# Substitutions in a minibinder against NusB

The target was N utilization substance protein B homolog (NusB) from Mycoplasmatota.

Target sequence: MNNDSSSKISEKDKRILFLLNKYKARMHIINCIYQSELFNKNLSIQEILENCGENQLNANEIESLKIIEAKYDVFTRIAKKFISEDWEWNRILPLSRAIIIYGEYELLFNDPRVVINEMVNISKIYSPNNDYKFINKVLDLVSKNVIKKNTKDEKEN

Starting binder sequence: NDSPSIKKIAPVLQFFLPQLSKYIEEKVKKKSYSTLKQSLIKIVKKFLRQVFKQGFSKKQLKLLAKKIKEFLRAMGFDIPADDLDIDKIIKDQ

Structure prediction before any mutation:
Amino acid sequence: MNNDSSSKISEKDKRILFLLNKYKARMHIINCIYQSELFNKNLSIQEILENCGENQLNANEIESLKIIEAKYDVFTRIAKKFISEDWEWNRILPLSRAIIIYGEYELLFNDPRVVINEMVNISKIYSPNNDYKFINKVLDLVSKNVIKKNTKDEKEN
Amino acid sequence: NDSPSIKKIAPVLQFFLPQLSKYIEEKVKKKSYSTLKQSLIKIVKKFLRQVFKQGFSKKQLKLLAKKIKEFLRAMGFDIPADDLDIDKIIKDQ
């Protein structure tokens, strides 16, 4: 009775593995963005691959990072639009900024309720106090005011 | 007011959670899950004792335990508060 029989994994165990894999993929990408935000550098997939130089990122994660790199300034400008006037982007914790940017990316193709819930869960683990409430509000505004408009505009193309 | 404490424990979480994730994945794939919850509790307790020996405060350990429990809950493992009682863990060592 050993470890190579995945066909006997219960439905609960399949759920756990699914959640672990999703969490790991999201965190791999978010940590890359976090390092850029922490050091006030533009996200660079070339620099990431040179520094890792190894198998820490899979092909799907690399593809995601390429898209995020290409839209990085746009995602940052969108996030800044929905932050209170009394608050500055650079005063937000680097990890919370990374979660917002990644959340904007995932909102392009996933259900907003799922995306926001997962970003809130990650924030609750790593961020203090009520940052998850702030992240929830920003991503909710993005989903309602930006993603829907872009989808309509791109339909003609 | 947890911002300074989070900054101190975040590297600890970034080190520990991948190890815990890998352990869960291996045990689930090997169908060793019948004792997985108890094994997770033991692993977390041992880790918290090591962090305490490195000079982290009781408050920081409570926050660390809270964040580990939130991670485990997201993975479908509810750890009762009594199983990760920091006061008891510290007094045993």

All structures, and all judgments of whether a change strengthened, weakened or preserved binding, were computed rather than measured.

## The loop at position 77 and helix 1

The first candidate carried Phe77→Asn, at a binder loop residue that rested against target Ile16. Introducing it lowered the predicted affinity. No reliable binding pose emerged, suggesting that a small polar amide could not replace an aromatic ring against this aliphatic side chain.

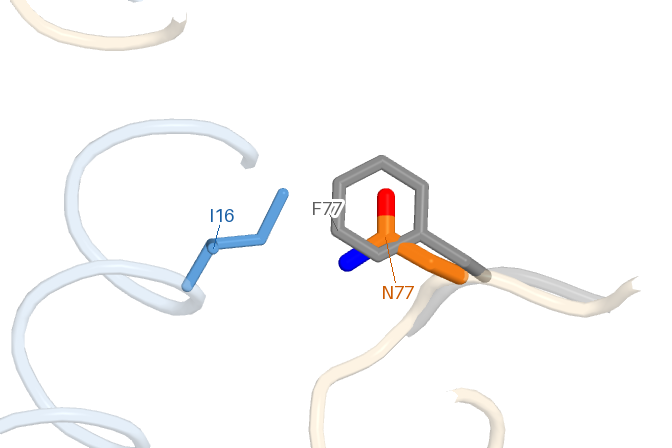
Phe77→Asn beside target Ile16, with the old side chain in gray, the new one in orange and target residues in blue. In every panel, a dashed line is a polar contact in that particular model; the description keeps to bonds found in a majority of the models.

Leu13→Gln replaced a helix 1 leucine that packed against target Tyr126. The prediction flagged a possible loss of affinity. The binder could not be placed with confidence, perhaps because the tyrosine ring needed a nonpolar partner here.

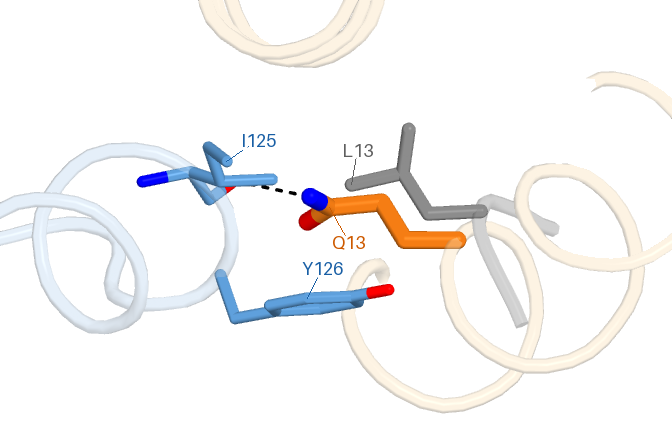
Leu13→Gln with target Ile125 and Tyr126.

Lys30→Leu altered a helix 1 residue with no persistent target contact. Its computed effect was to lower affinity, and the starting design remained the parent sequence. No dependable pose was obtained, a result the contacts did not explain.

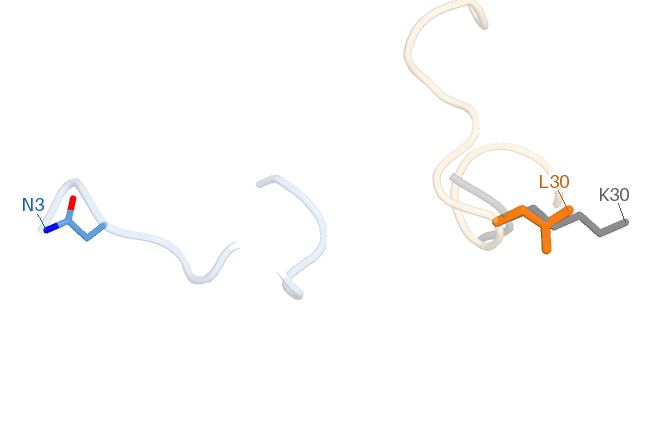
Lys30→Leu with target Asn3.

Val28→Ile enlarged a helix 1 side chain lying against target Asp13 and Leu17. The net result was improved predicted binding, and this candidate became the parent sequence. Isoleucine kept both contacts and also reached target Ile16, although binder Lys31 stopped packing against target Lys8. The extra carbon probably filled space beside the target's nonpolar residues.

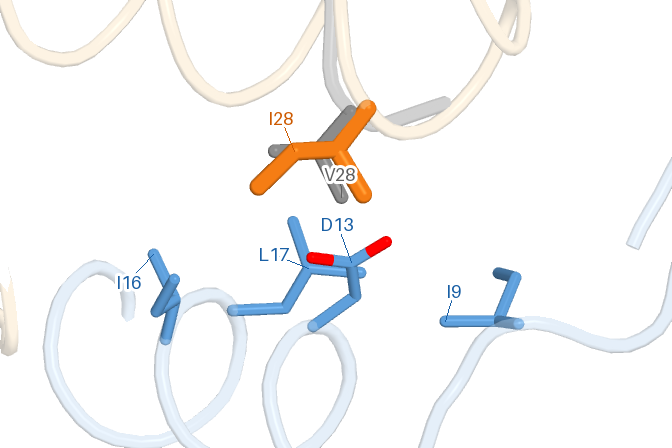
Val28→Ile among target Ile9, Asp13, Ile16 and Leu17.

Lys29→Leu changed the next binder residue, which only grazed target Asn3 in the parent sequence. The sequence containing it was predicted to bind more loosely. Leucine packed against target Leu17, and binder Lys31 regained its packing with target Lys8, so the contacts offered no clear reason for the decline.

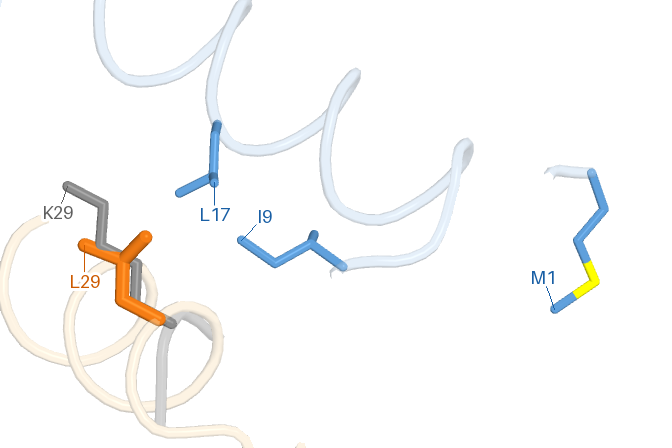
Lys29→Leu with target Met1, Ile9 and Leu17.

## Helix 3 and the start of helix 1

One candidate combined Ile24→Leu, Glu70→Gln, Phe71→Val and Met75→Pro. Binder Ile24 had touched target Leu20; in helix 3, Glu70 had brushed target Lys124 and Ile125, Phe71 had met target Tyr23 and Ile125, and Met75 had covered target Leu19 and Leu20. The set amounted to a large downgrade in predicted binding. No credible pose remained. Proline may have disrupted the helix and valine may have left a gap, but neither was tested alone.

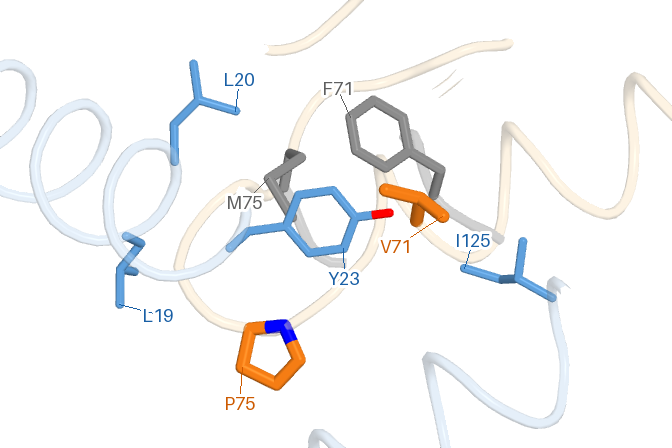
Phe71→Val and Met75→Pro with target Leu19, Leu20, Tyr23 and Ile125.

Ser3→Leu replaced a small polar residue at the start of helix 1 that scarcely reached target Pro128. Introducing it greatly raised the predicted affinity, and it was carried forward. Leucine packed against that proline, while binder Glu70 settled against target Lys124. The larger nonpolar side chain probably covered the proline ring more fully than serine could.

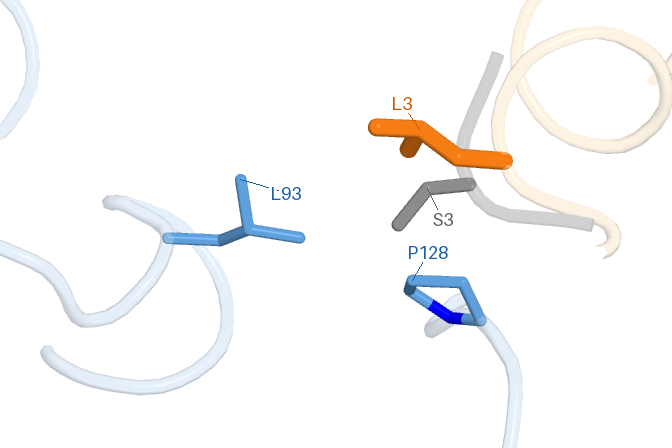
Ser3→Leu with target Leu93 and Pro128.

Lys67→Met replaced a helix 3 lysine that hydrogen-bonded to the backbone of target Lys124 and lay against target Ile125. The calculation flagged a possible affinity loss. Methionine touched target Ile125 and Pro128, and binder Leu63 and Glu70 gained packing, but the hydrogen bond disappeared. Binder Asp2 also lost its packing with target Pro128 and its hydrogen bonds to target Asn129. The added packing apparently could not compensate for these polar links.

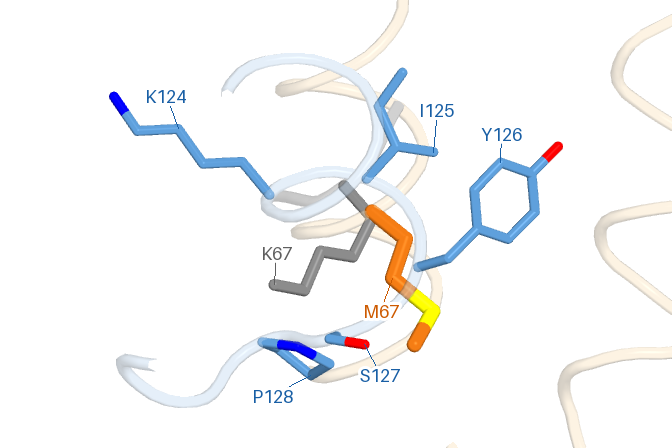
Lys67→Met beside target residues Lys124 through Pro128.

Ile6→Gln put an amide where a helix 1 isoleucine had rested on target Pro128. Its modelled effect was to raise affinity, and it joined the parent sequence. Glutamine hydrogen-bonded to the backbone of target Ile125 and Tyr126 while packing against Ser127 and Pro128. Binder Leu17 also gained packing with target Tyr126, and binder Lys67 a hydrogen bond to the backbone of target Ser127. The amide probably satisfied backbone groups left exposed where the target helix ended.

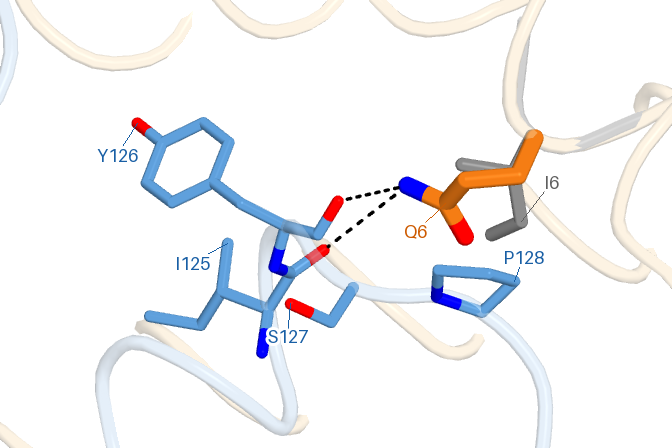
Ile6→Gln with target Ile125, Tyr126, Ser127 and Pro128.

## Across the faces of helices 1 and 3

Leu3→Tyr, Glu25→Arg, Phe71→Met and Met75→Ile were made together. On the target, the original residues had touched, respectively, Pro128; Leu17; Tyr23 and Ile125; and Leu19, Leu20 and Tyr23. The resulting sequence was predicted to bind far more loosely. It had no well-defined pose. Reshaping several packing residues may have spoiled the fit, although no single substitution could be blamed.

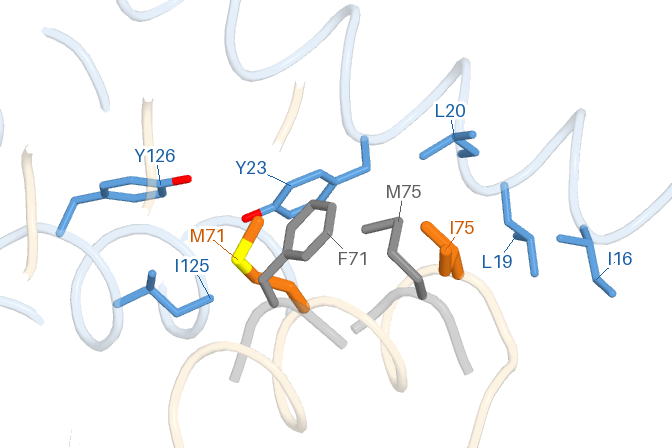
Met75→Ile and Phe71→Met with target residues including Leu19, Leu20, Tyr23 and Ile125.

Another candidate carried Gln6→Phe, Leu13→Gln, Glu25→Ser and Phe77→Tyr. Binder Gln6 had hydrogen-bonded to the backbone of target Ile125 and Tyr126, residues that binder Leu13 touched lightly. Binder Glu25 and Phe77 had met target Leu17 and Ile16, respectively. The combination represented a major downgrade in computed binding. Its placement was uncertain. Phenylalanine's ring could not supply glutamine's hydrogen bonds, and Leu13→Gln had been unfavorable alone, so both plausibly contributed.

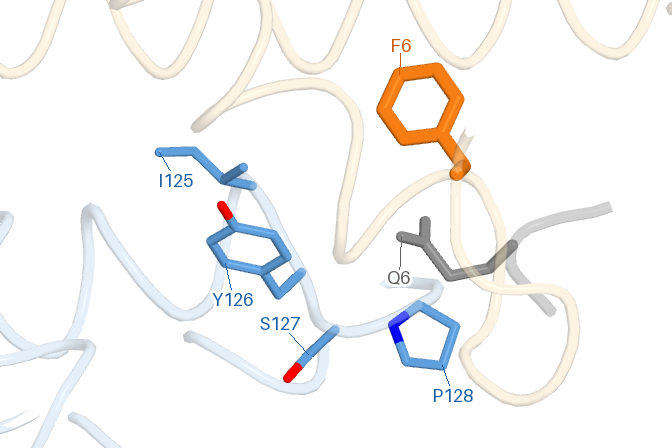
Gln6→Phe, laid onto the pose of the parent sequence, with target residues Ile125 through Pro128.

Asp2→Glu, Ala10→Val, Lys27→Ser and Met75→Leu formed the next set. Binder Asp2 had packed against target Pro128 and Asn129 and hydrogen-bonded to the latter. Binder Ala10 and Lys27 had no lasting contacts, while Met75 had touched target Leu19, Leu20 and Tyr23. Introducing the set raised the predicted affinity, and all four substitutions were kept.

Glu2 preserved the aspartate's interactions, Val10 grazed target Tyr126, and Leu75 retained the target leucines but not Tyr23. Binder Leu3 newly reached target Leu93, whereas binder Leu17 loosened from target Tyr126. Better seating of the binder's N-terminus may have helped, but the gain could not be assigned to one substitution.

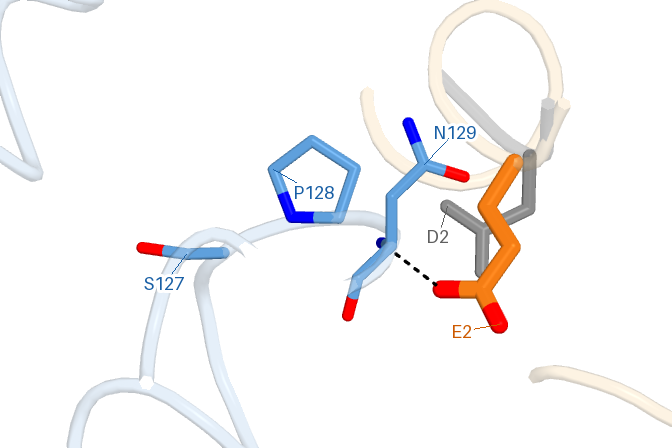
Asp2→Glu with target Ser127, Pro128 and Asn129.

## The target loop around Pro128

Glu2→Pro, Leu3→Gln, Gln6→His and Lys67→Met were then combined. Binder Glu2 had engaged target Pro128 and Asn129, binder Leu3 had touched target Leu93 and Pro128, and binder Gln6 and Lys67 had hydrogen-bonded to the target backbone from Lys124 to Ser127. The overall prediction was poorer binding. Pro2 and Gln3 made no stable contacts, and binder Asn1 lost its hydrogen bond to target Asn129. His6 kept the backbone bond to target Tyr126 but not Ile125, and Met67 offered only packing. Erosion of this polar network was a likely contributor.

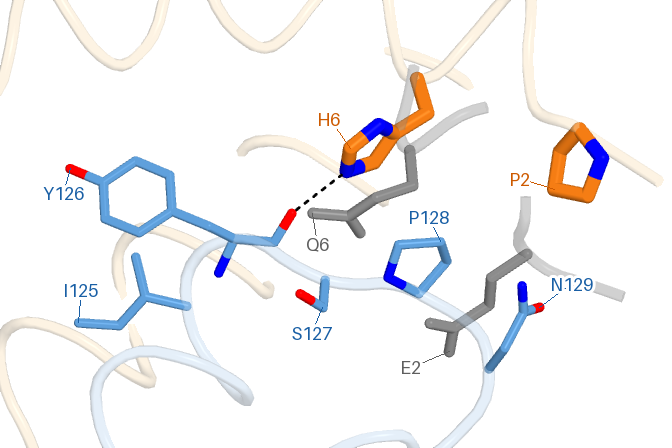
Gln6→His and Glu2→Pro with target residues Ile125 through Asn129.

Glu2→Val, Leu3→Met, Gln6→Val and Phe71→Met changed the same N-terminal residues around target Pro128, together with the ring that lay against target Tyr23 and Ile125. This sequence was expected to bind much more loosely. Met71 kept the phenylalanine's partners, but Val2 and Met3 disengaged, and Val6 merely packed against target Pro128. Binder Asn1, Glu70 and Ala74 also lost contacts. The pattern suggested a released N-terminus, though individual effects were not separable.

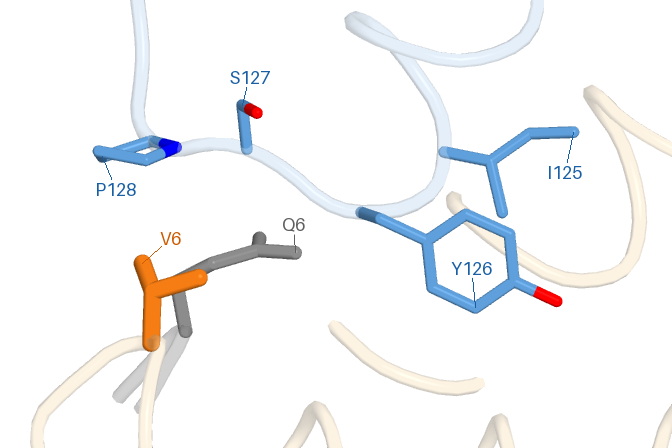
Gln6→Val with target Ile125, Tyr126, Ser127 and Pro128.

## The middle of helix 1 and the loop at position 80

Leu17→Gln replaced a binder leucine in marginal contact with target Tyr23, Ile125 and Tyr126. Its predicted effect was to lower affinity. Glutamine packed against target Tyr23 alone, and binder Ser21 gained contact with target Leu20. An amide may have been poorly suited to these largely nonpolar surroundings.

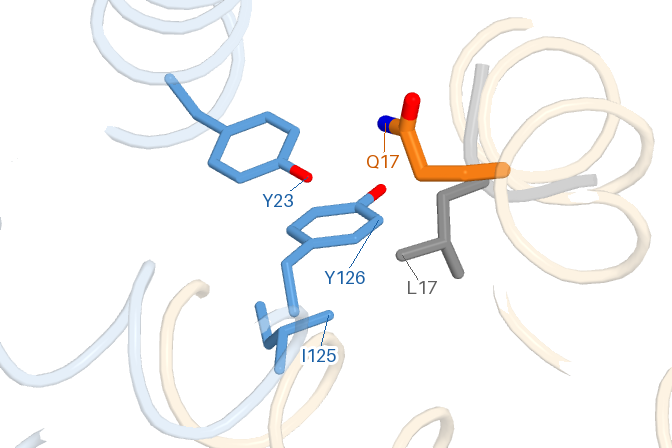
Binder Leu17→Gln with target Tyr23, Ile125 and Tyr126.

Pro80→Lys altered a binder loop residue without sustained target contact. On balance, predicted binding was essentially unaffected, and the parent sequence was retained. Although binder Ser21 gained contact with target Leu20, the lysine found no steady partner, probably because it lay outside the interface.

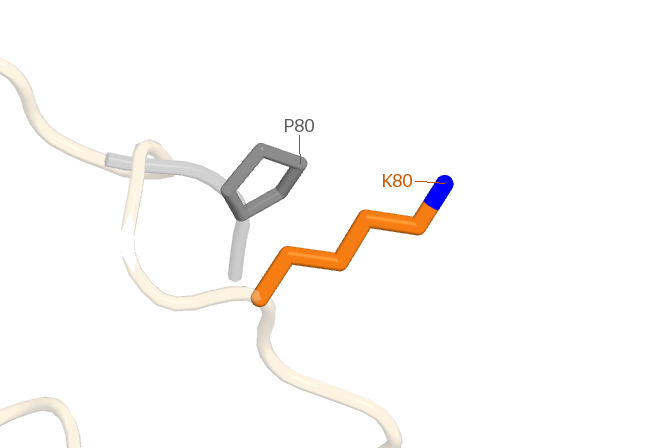
Pro80→Lys, with no target residue near enough to be drawn.

## The complete interface

The best design carried Asp2→Glu, Ser3→Leu, Ile6→Gln, Ala10→Val, Lys27→Ser, Val28→Ile and Met75→Leu. It was predicted to bind far better than the starting design, with a confidently modelled interface.

Final binder sequence: NELPSQKKIVPVLQFFLPQLSKYIEESIKKKSYSTLKQSLIKIVKKFLRQVFKQGFSKKQLKLLAKKIKEFLRALGFDIPADDLDIDKIIKDQ

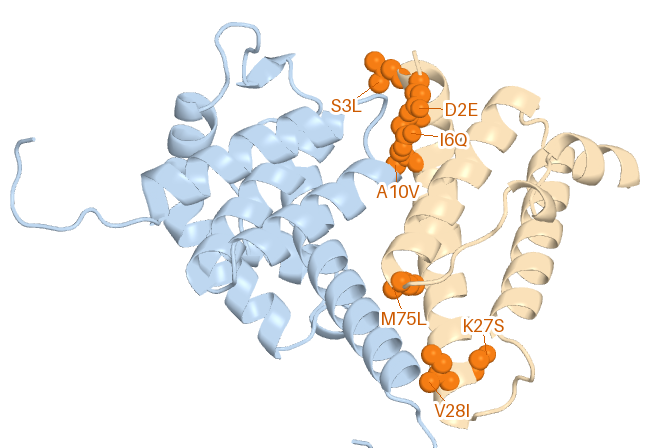
The final complex, with the target in pale blue, the binder in pale orange and side chains that differ from the start as orange spheres.

Around target residues Lys124 to Asn129, the predictions favored packing combined with hydrogen bonds. The preferred binder residues were leucine at position 3 against target Pro128 and Leu93, and glutamine at 6 and lysine at 67 as donors to the target backbone. Either aspartate or glutamate at position 2 could engage target Asn129.

Along the target helix bearing Ile16, Leu17, Leu19, Leu20 and Tyr23, the predictions favored nonpolar cover, most clearly from binder Ile28 and Phe77. Binder Ile24, Phe71 and leucine or methionine at 75 completed this surface, although those positions were varied only in combination.

The predictions argued against polar amides at binder positions 13, 17 and 77, leucine at 29 or 30, and methionine at 67. Proline within helix 3 was also suspect. Added hydrophobic bulk was favored at positions 3 and 28, where it extended existing contacts, but not where it displaced hydrogen bonds to the target backbone.